User: The target is the anti-sigma F factor antagonist from Clostridiaceae.

Target sequence: MNLEFCKKGNILIITLCGELDHNSAEEVRVRVDDRIDRDNIKKAVLDFSRVTFMDSSGIGAVLGRYKKLSNKGGMLCIAMPNKNVSRIFELAGLYKIIKNYDTVDEAVRCI

Starting nanobody, numbered sequentially along the chain: EVQLVESGGGLVQAGGSLRLSCVASGIGANLDNMAWYRQPPGNERDWVATIYRDRRFYADSVKGRFTVSRDNAKNTLYLQMNSLEPEDTATYYCWDSRNKIWGQGTLVTVSS

Backbone model:
């Protein structure tokens, strides 16, 4: 799992690359939380365009980051999950509370 | 309340090694989630390594050359830096993710 961070204005864009499973989910949690705290981030986009596989560990990683930003009065959204990843999020009910966008640019404009 | 003091920086030739220390002190000091960052001259602070409980994570640019570790009895975080390159020249900072505090930094200069 590789992580890339980019800021557009006050919005942190977090690009996930590879497989989001039990092992990589912990790295995602630790590094994303550290960057949010380091830069006092309130708004973030999780870019799933390069995520090839996800199991249920990925749901917890996303929900935890959502809760962390919500507790700070901020917002988290998702961009560009593939069909399989999107179905996992839908079945877990994640889309009831976290918005999904077709592109990163759309996500940045809407949050 | 919690304070972090880095040491061990200095001038070293390319290919050489240095070991940095970060001593944590004060009530609530805890080394469970600590990181090293570095700031090259005129640039932003870049992530180097994180130690989280029994897991260690490294930036691609330092994998295989740098090792993060800690000694809980001494409340000290370490960064062992081997095979140093001029591009490793920077001020190195420790970061306490739990308490959200920085150390004051220690300068590492790698000469060719």
């Amino acid at each position: 799992m590789n992580l890339e961070f980019c800021k557009k204005g006050n919005i942190l864009i977090i690009t996930l690359c590879g497989e989001l499973d039990h092992n990589s989910a912990e790295e995602v949690r630790v590094r994303v939380d550290d960057r949010i705290d380091r830069d006092n981030i309130k708004k973030a986009v999780l870019d799933f365009s390069r995520v090839t596989f996800m199991d249920s560990s990925g749901i917890g990683a996303v929900l935890g980051r959502y809760k962390k930003l919500s507790n700070k009065g901020g917002m988290l959204c998702i961009a560009m999950p593939n069909k399989n990843v999107s179905r996992i999020f839908e079945l877990a009910g994640l889309y009831k509370i976290i918005k999904n966008y077709d592109t990163v640019d759309e996500a940045v404009r809407c949050i | 309340e919690v304070q972090l003091v880095e040491s061990g920086g200095g001038l070293v030739q390319a290919g050489g090694s240095l070991r940095l220390s970060c001593v944590a002190s004060g009530i609530g000091a805890n080394l469970d989630n600590m990181a090293w960052y570095r700031q090259p001259p005129g640039n932003e602070r870049d992530w180097v390594a994180t130690i989280y409980r029994d897991r260690r994570f490294y930036a691609d640019s330092v994998k295989g050359r740098f090792t993060v570790s800690r000694d809980n009895a001494k409340n000290t975080l370490y960064l062992q830096m081997n095979s140093l390159e001029p591009e490793d020249t920077a001020t190195y900072y420790c970061w306490d993710s739990r308490n959200k505090i920085w150390g004051q930094g220690t300068l590492v200069t790698v000469s060719s």

Model: All structures here, and all verdicts on whether binding rises, falls or holds, are computed rather than measured.

User: What happens when the first trial mutates binder tyrosine 52 to arginine?

Model: The mutation is expected to reduce affinity. In CDR2, Tyr52 rests against target Glu26, Arg29 and Val30 and hydrogen-bonds to Arg29. The arginine variant has no reliable modelled placement, so repulsion from Arg29 is only a possible cause. The starting design remains the parent sequence.

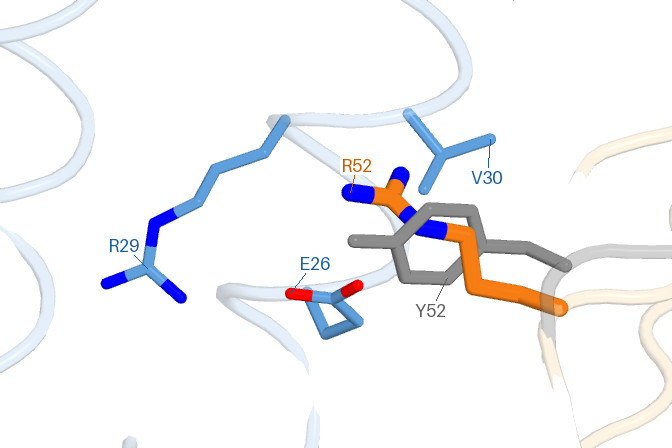
Tyrosine 52 to arginine, with the old side chain gray, the new one orange, and target Glu26, Arg29 and Val30 blue. Each close-up shows one of several predicted models, with close polar atoms joined by dashes; some don't hold up in repeat predictions, and the text doesn't count them.

User: What about phenylalanine 57 to tyrosine, also in CDR2?

Model: It is predicted to be deleterious and is dropped. Phe57 lies against target Glu27, whereas the variant cannot be placed with confidence. The contacts do not explain why one added hydroxyl matters.

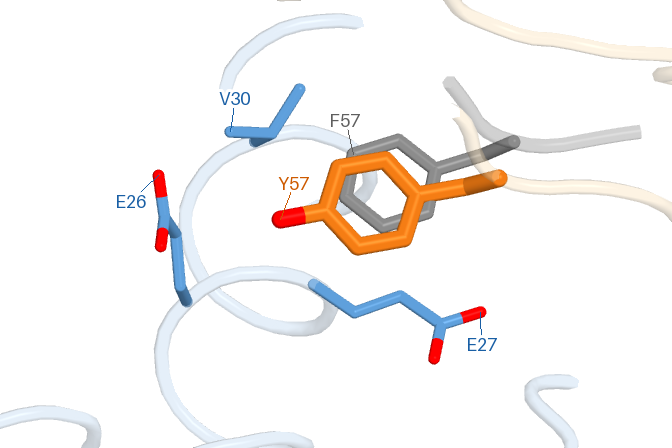
Tyrosine replaces phenylalanine 57 beside target Glu26, Glu27 and Val30.

User: And phenylalanine 57 to methionine?

Model: This is also expected to reduce affinity, so Phe57 stays. No dependable complex emerges, but a flexible chain may be a poor substitute for a flat ring against target Glu27.

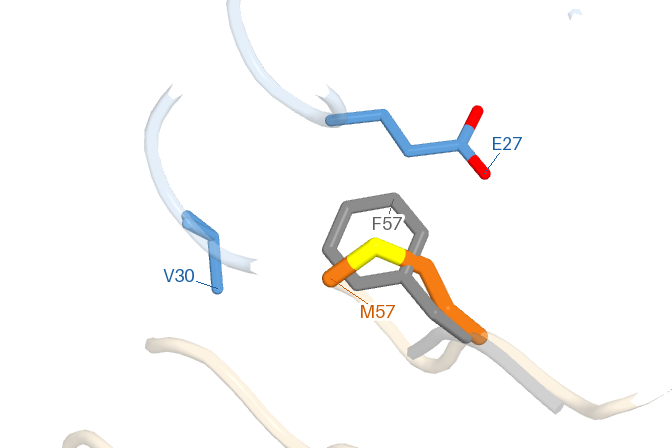
Phenylalanine 57 to methionine, with target Glu27 and Val30.

User: How does serine 97 to alanine fare in CDR3?

Model: It is predicted to be neutral, and the parent sequence stands. Ser97 hydrogen-bonds to target Asp34, while alanine only grazes Asp34 and Asp37. That hydrogen bond appears dispensable, perhaps because water can satisfy the same polar groups.

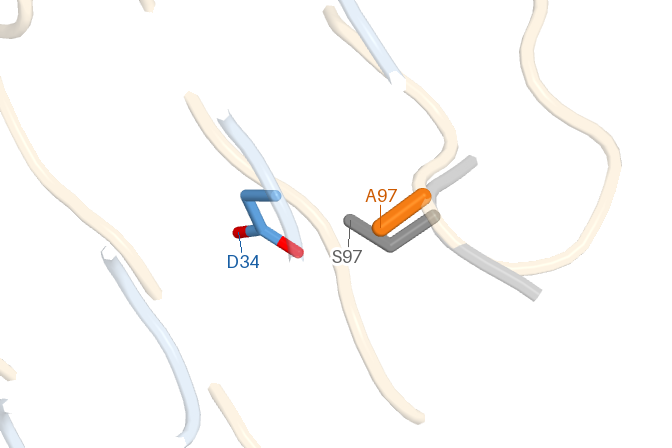
Serine 97 to alanine, next to target Asp34.

User: Suppose phenylalanine 57 to arginine comes with tryptophan 95 to aspartate?

Model: The pair is expected to reduce affinity and is not kept. It removes the ring against target Glu27 and a CDR3 indole that hydrogen-bonds to target Asp34 and leans on Arg38. An aspartate might repel Asp34, but the variant's binding mode is uncertain, and neither mutation can be blamed alone.

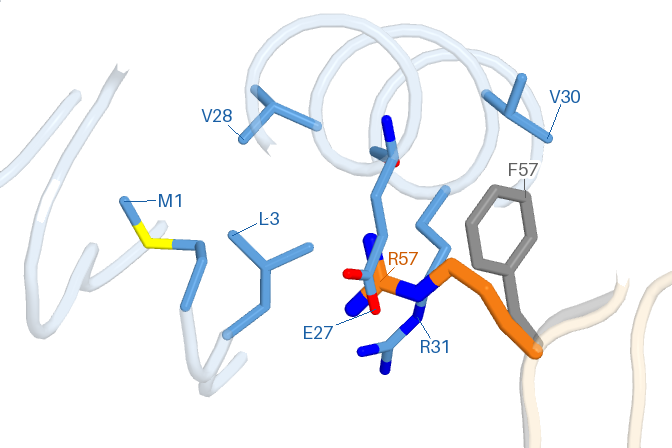
Phenylalanine 57 to arginine, overlaid on the parent pose near target Glu27, Val28, Val30 and Arg31.

User: What does leucine 31 to methionine do in CDR1?

Model: Predicted affinity is essentially unchanged, and Leu31 stays. Neither side chain makes lasting contact with the target. Elsewhere, binder Tyr52 loses its hydrogen bond to target Arg29, apparently at little cost.

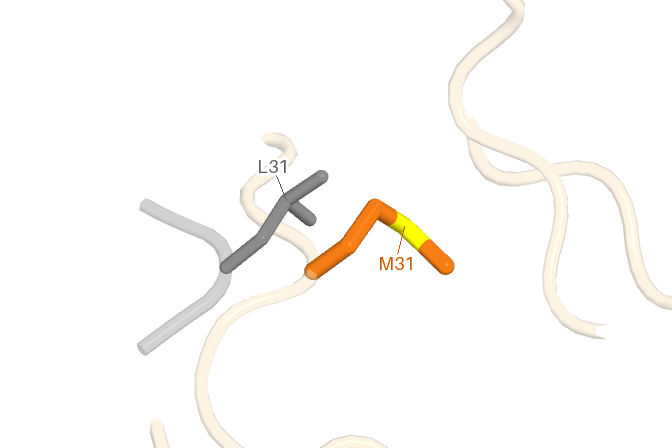
Leucine 31 to methionine, with no target residue near enough to draw.

User: What about tyrosine 52 to histidine?

Model: This is expected to enhance affinity, and His52 enters the parent sequence. Histidine gives up the tyrosine's contacts with target Arg29, still lies against Glu26 and Val30, and forms a hydrogen bond to Glu26. The smaller ring may position its donor well for that carboxylate. Farther away, binder Arg45 gains a backbone hydrogen bond with target Arg38, while binder Lys100 comes near the like-charged target Lys68.

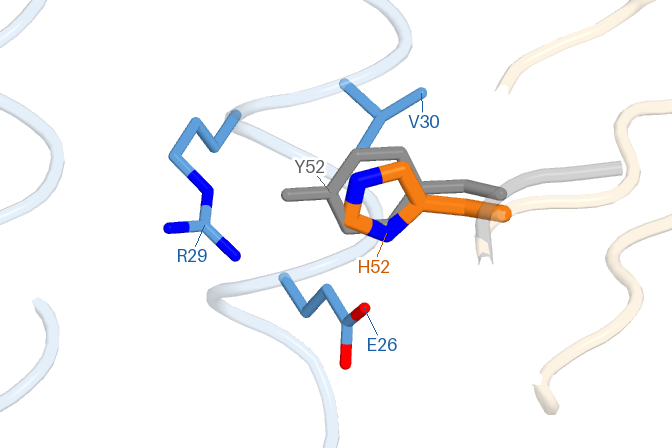
Tyrosine 52 to histidine, among target Glu26, Arg29 and Val30.

User: And asparagine 33 to histidine, in CDR1?

Model: The mutation is predicted to be neutral and is not adopted here. Asn33 only brushes target Val30, whereas histidine sits against Val30 and Asp34 and hydrogen-bonds to Asp34. However, binder His52 and Phe57 lose their packing against target Glu26, and binder Trp95 loses its hydrogen bond to Asp34. The gains and losses plausibly cancel.

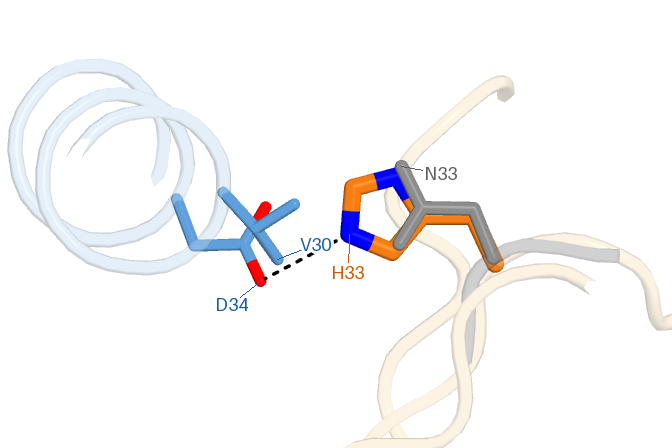
Asparagine 33 to histidine, with target Val30 and Asp34.

User: What comes of combining phenylalanine 57 to tryptophan with serine 97 to glycine?

Model: Together they are expected to enhance affinity greatly, and both are carried forward. Phe57 in this parent covers target Glu26 and Glu27, and the broader indole also reaches Val30, probably burying more nonpolar surface. Gly97 gives up the serine's hydrogen bond to target Asp34 and only skims Asp34 and Asp37, while binder Trp95 gains packing against Asp37. Glycine may let CDR3 settle closer, but the trial does not separate the two contributions.

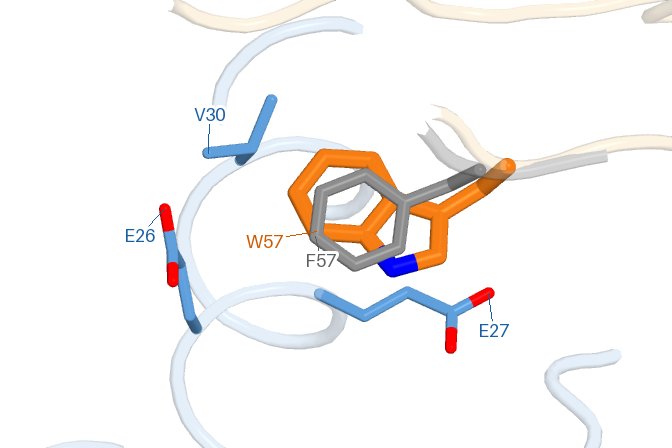
Phenylalanine 57 to tryptophan, beside target Glu26, Glu27 and Val30.

User: On that background, how does histidine 52 to arginine do?

Model: It is predicted to be deleterious, so His52 remains. Arginine keeps the contact with target Val30 and replaces the hydrogen bond to Glu26 with a salt bridge, but it also brings positive charge close to target Arg29. Repulsion may outweigh the new pairing, which would fit the earlier arginine result at this position.

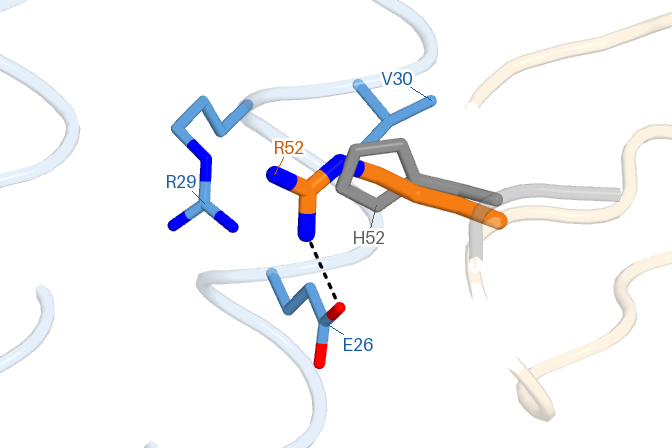
Histidine 52 to arginine, with target Glu26, Arg29 and Val30.

User: What about threonine 50 to valine plus tryptophan 57 to glutamate?

Model: This CDR2 pair is expected to reduce affinity sharply and is discarded. Thr50 makes only glancing contact with target Val30 and Arg31, while Trp57 spans Glu26, Glu27 and Val30. The variant finds no convincing pose. Swapping a large ring for a carboxylate beside two target glutamates is a likely cause, though the valine may contribute.

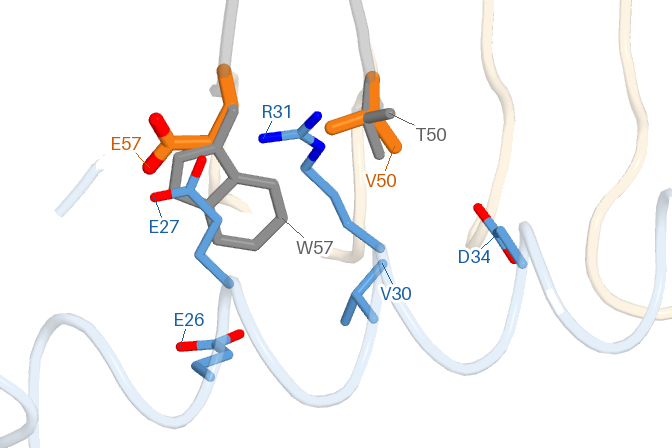
Threonine 50 to valine and tryptophan 57 to glutamate, overlaid on the parent pose near target Glu26, Glu27, Val30, Arg31 and Asp34.

User: And arginine 55 to threonine?

Model: The prediction is strongly deleterious, and Arg55 is retained. This CDR2 arginine forms a salt bridge with target Glu26. Threonine has neither the charge nor the reach to do so, which may be why the variant cannot be positioned reliably.

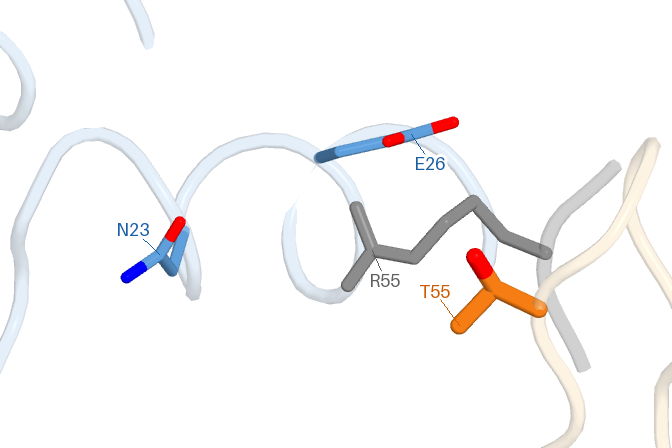
Arginine 55 to threonine, near target Asn23 and Glu26.

User: What does asparagine 33 to histidine do in the current parent sequence?

Model: Here it is predicted to be beneficial, and it is kept. Asn33 now hydrogen-bonds to target Asp34, and histidine preserves that bond while adding packing against Val30 and Asp34. This time no contacts are lost elsewhere. With binder Trp57 and Gly97 present, the interface seems to accommodate the ring, so a mutation's value can depend on its background.

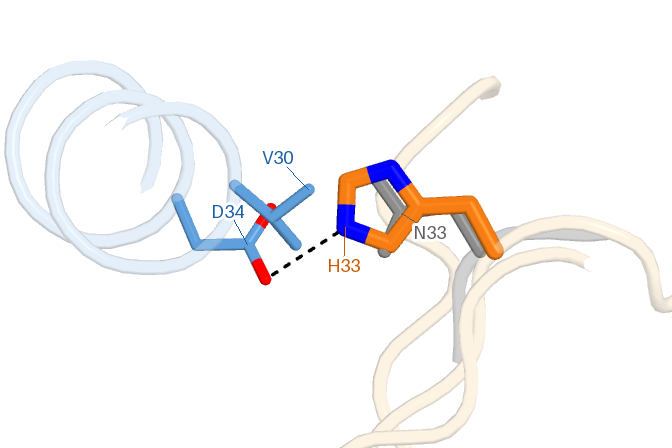
Asparagine 33 to histidine, beside target Val30 and Asp34.

User: How about histidine 33 to arginine?

Model: That is expected to reduce affinity, so His33 stays. Arginine still touches target Val30, but trades the ring's packing and hydrogen bond at Asp34 for a salt bridge, while binder Trp95 gains packing against Asp34. Immobilizing and desolvating a long charged chain may cost more than the bridge returns.

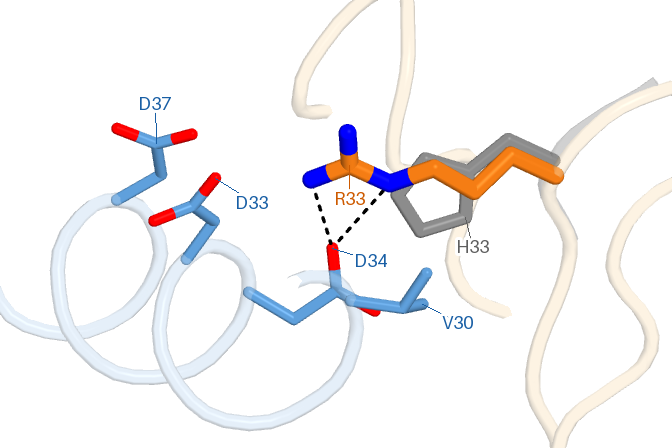
Histidine 33 to arginine, with target Val30, Asp33, Asp34 and Asp37.

User: What is the effect of glycine 97 to leucine?

Model: It is predicted to be highly deleterious and is rejected. Glycine scarcely meets target Asp34, whereas leucine presses against it. Binder Tyr37 gains a hydrogen bond to Asp34, but binder His33 loses its own, along with its packing on target Val30 and Asp34. The bulky side chain appears to crowd the histidine out.

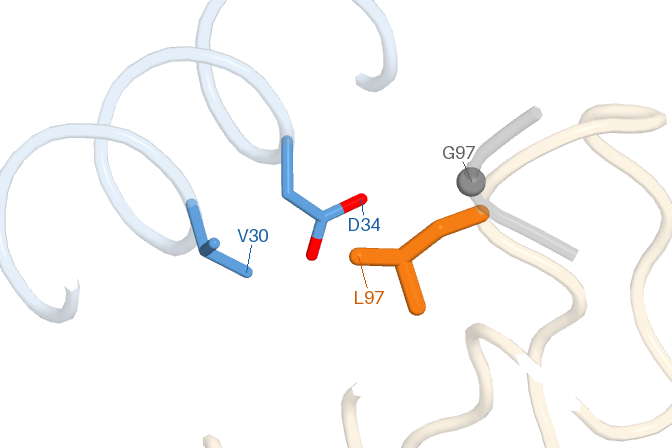
Glycine 97 to leucine, near target Val30 and Asp34.

User: And histidine 33 to asparagine together with glycine 97 to lysine?

Model: A large drop in affinity is expected, and the parent sequence is unchanged. The pair removes the ring on target Val30 and Asp34 and puts a long chain where glycine hardly reaches Asp34. No trustworthy pose results. Asparagine alone undoes an earlier predicted gain, and lysine may add crowding despite its complementary charge.

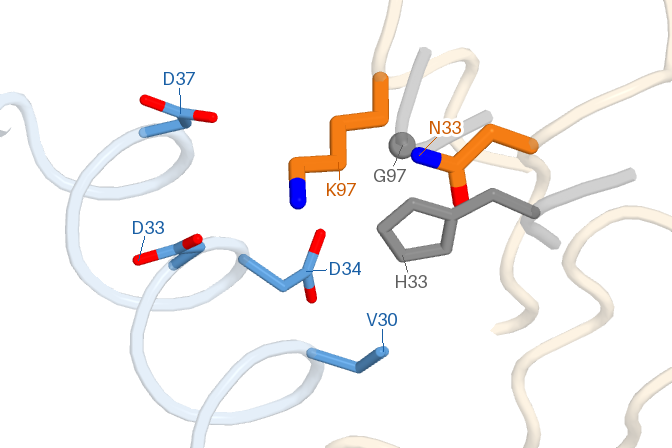
Histidine 33 to asparagine and glycine 97 to lysine, with target Val30, Asp33, Asp34 and Asp37.

User: What about arginine 55 to tyrosine?

Model: This is expected to reduce affinity severely and is not kept. Tyrosine cannot reproduce the salt bridge to target Glu26, and the variant's placement is unresolved. Since small and large neutral replacements both fare badly, the charge probably matters.

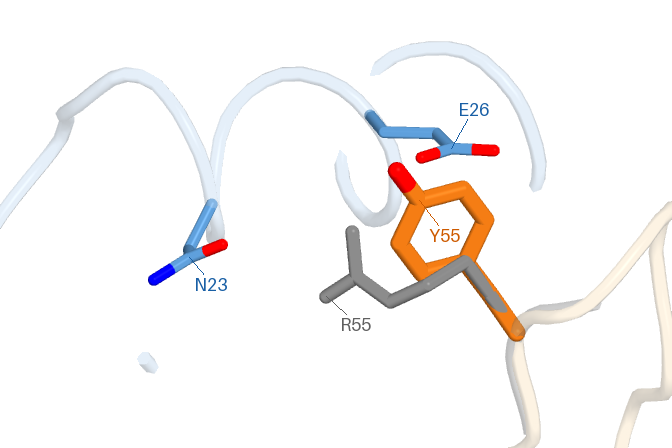
Arginine 55 to tyrosine, overlaid on the parent pose near target Asn23 and Glu26.

User: Which design is best overall, and what does this target want from a binder?

Model: The best design carries asparagine 33 to histidine, tyrosine 52 to histidine, phenylalanine 57 to tryptophan and serine 97 to glycine. Its interface is modelled with confidence, and its predicted affinity is far above the starting design's.

Final sequence: EVQLVESGGGLVQAGGSLRLSCVASGIGANLDHMAWYRQPPGNERDWVATIHRDRRWYADSVKGRFTVSRDNAKNTLYLQMNSLEPEDTATYYCWDGRNKIWGQGTLVTVSS

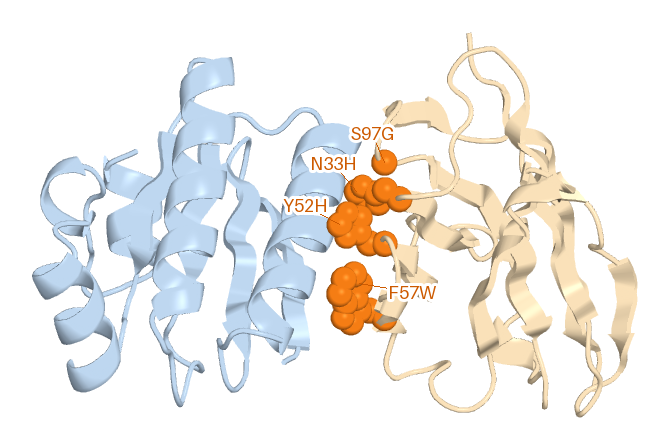
The whole final complex, with the target pale blue, the binder pale orange, and side chains that differ from the start as orange spheres.

The predictions favor rings and hydrogen-bond donors laid along the target's charged helical surface from Glu26 to Arg38. Binder His33 and His52 both touch target Val30 while bonding to Asp34 and Glu26 respectively, and binder Arg55 supplies a long cationic partner for Glu26. A broad indole at binder position 57 is favored in combination with glycine at 97.

Binder Trp95 bonds to target Asp34 and lies against Asp37 and Arg38, and binder Lys100 pairs with Asp37. From the framework, Trp47 covers target Arg31, while binder Tyr37 and Trp102 meet target Arg38. None of these binder residues is tested alone, so their value is inferred from contacts.

The predictions disfavor arginine at binder positions 33 and 52 even when it makes a salt bridge, neutral replacements at 55, and bulk at 97. At 57, they disfavor tyrosine and methionine, and probably charged residues, which appear only in paired mutations.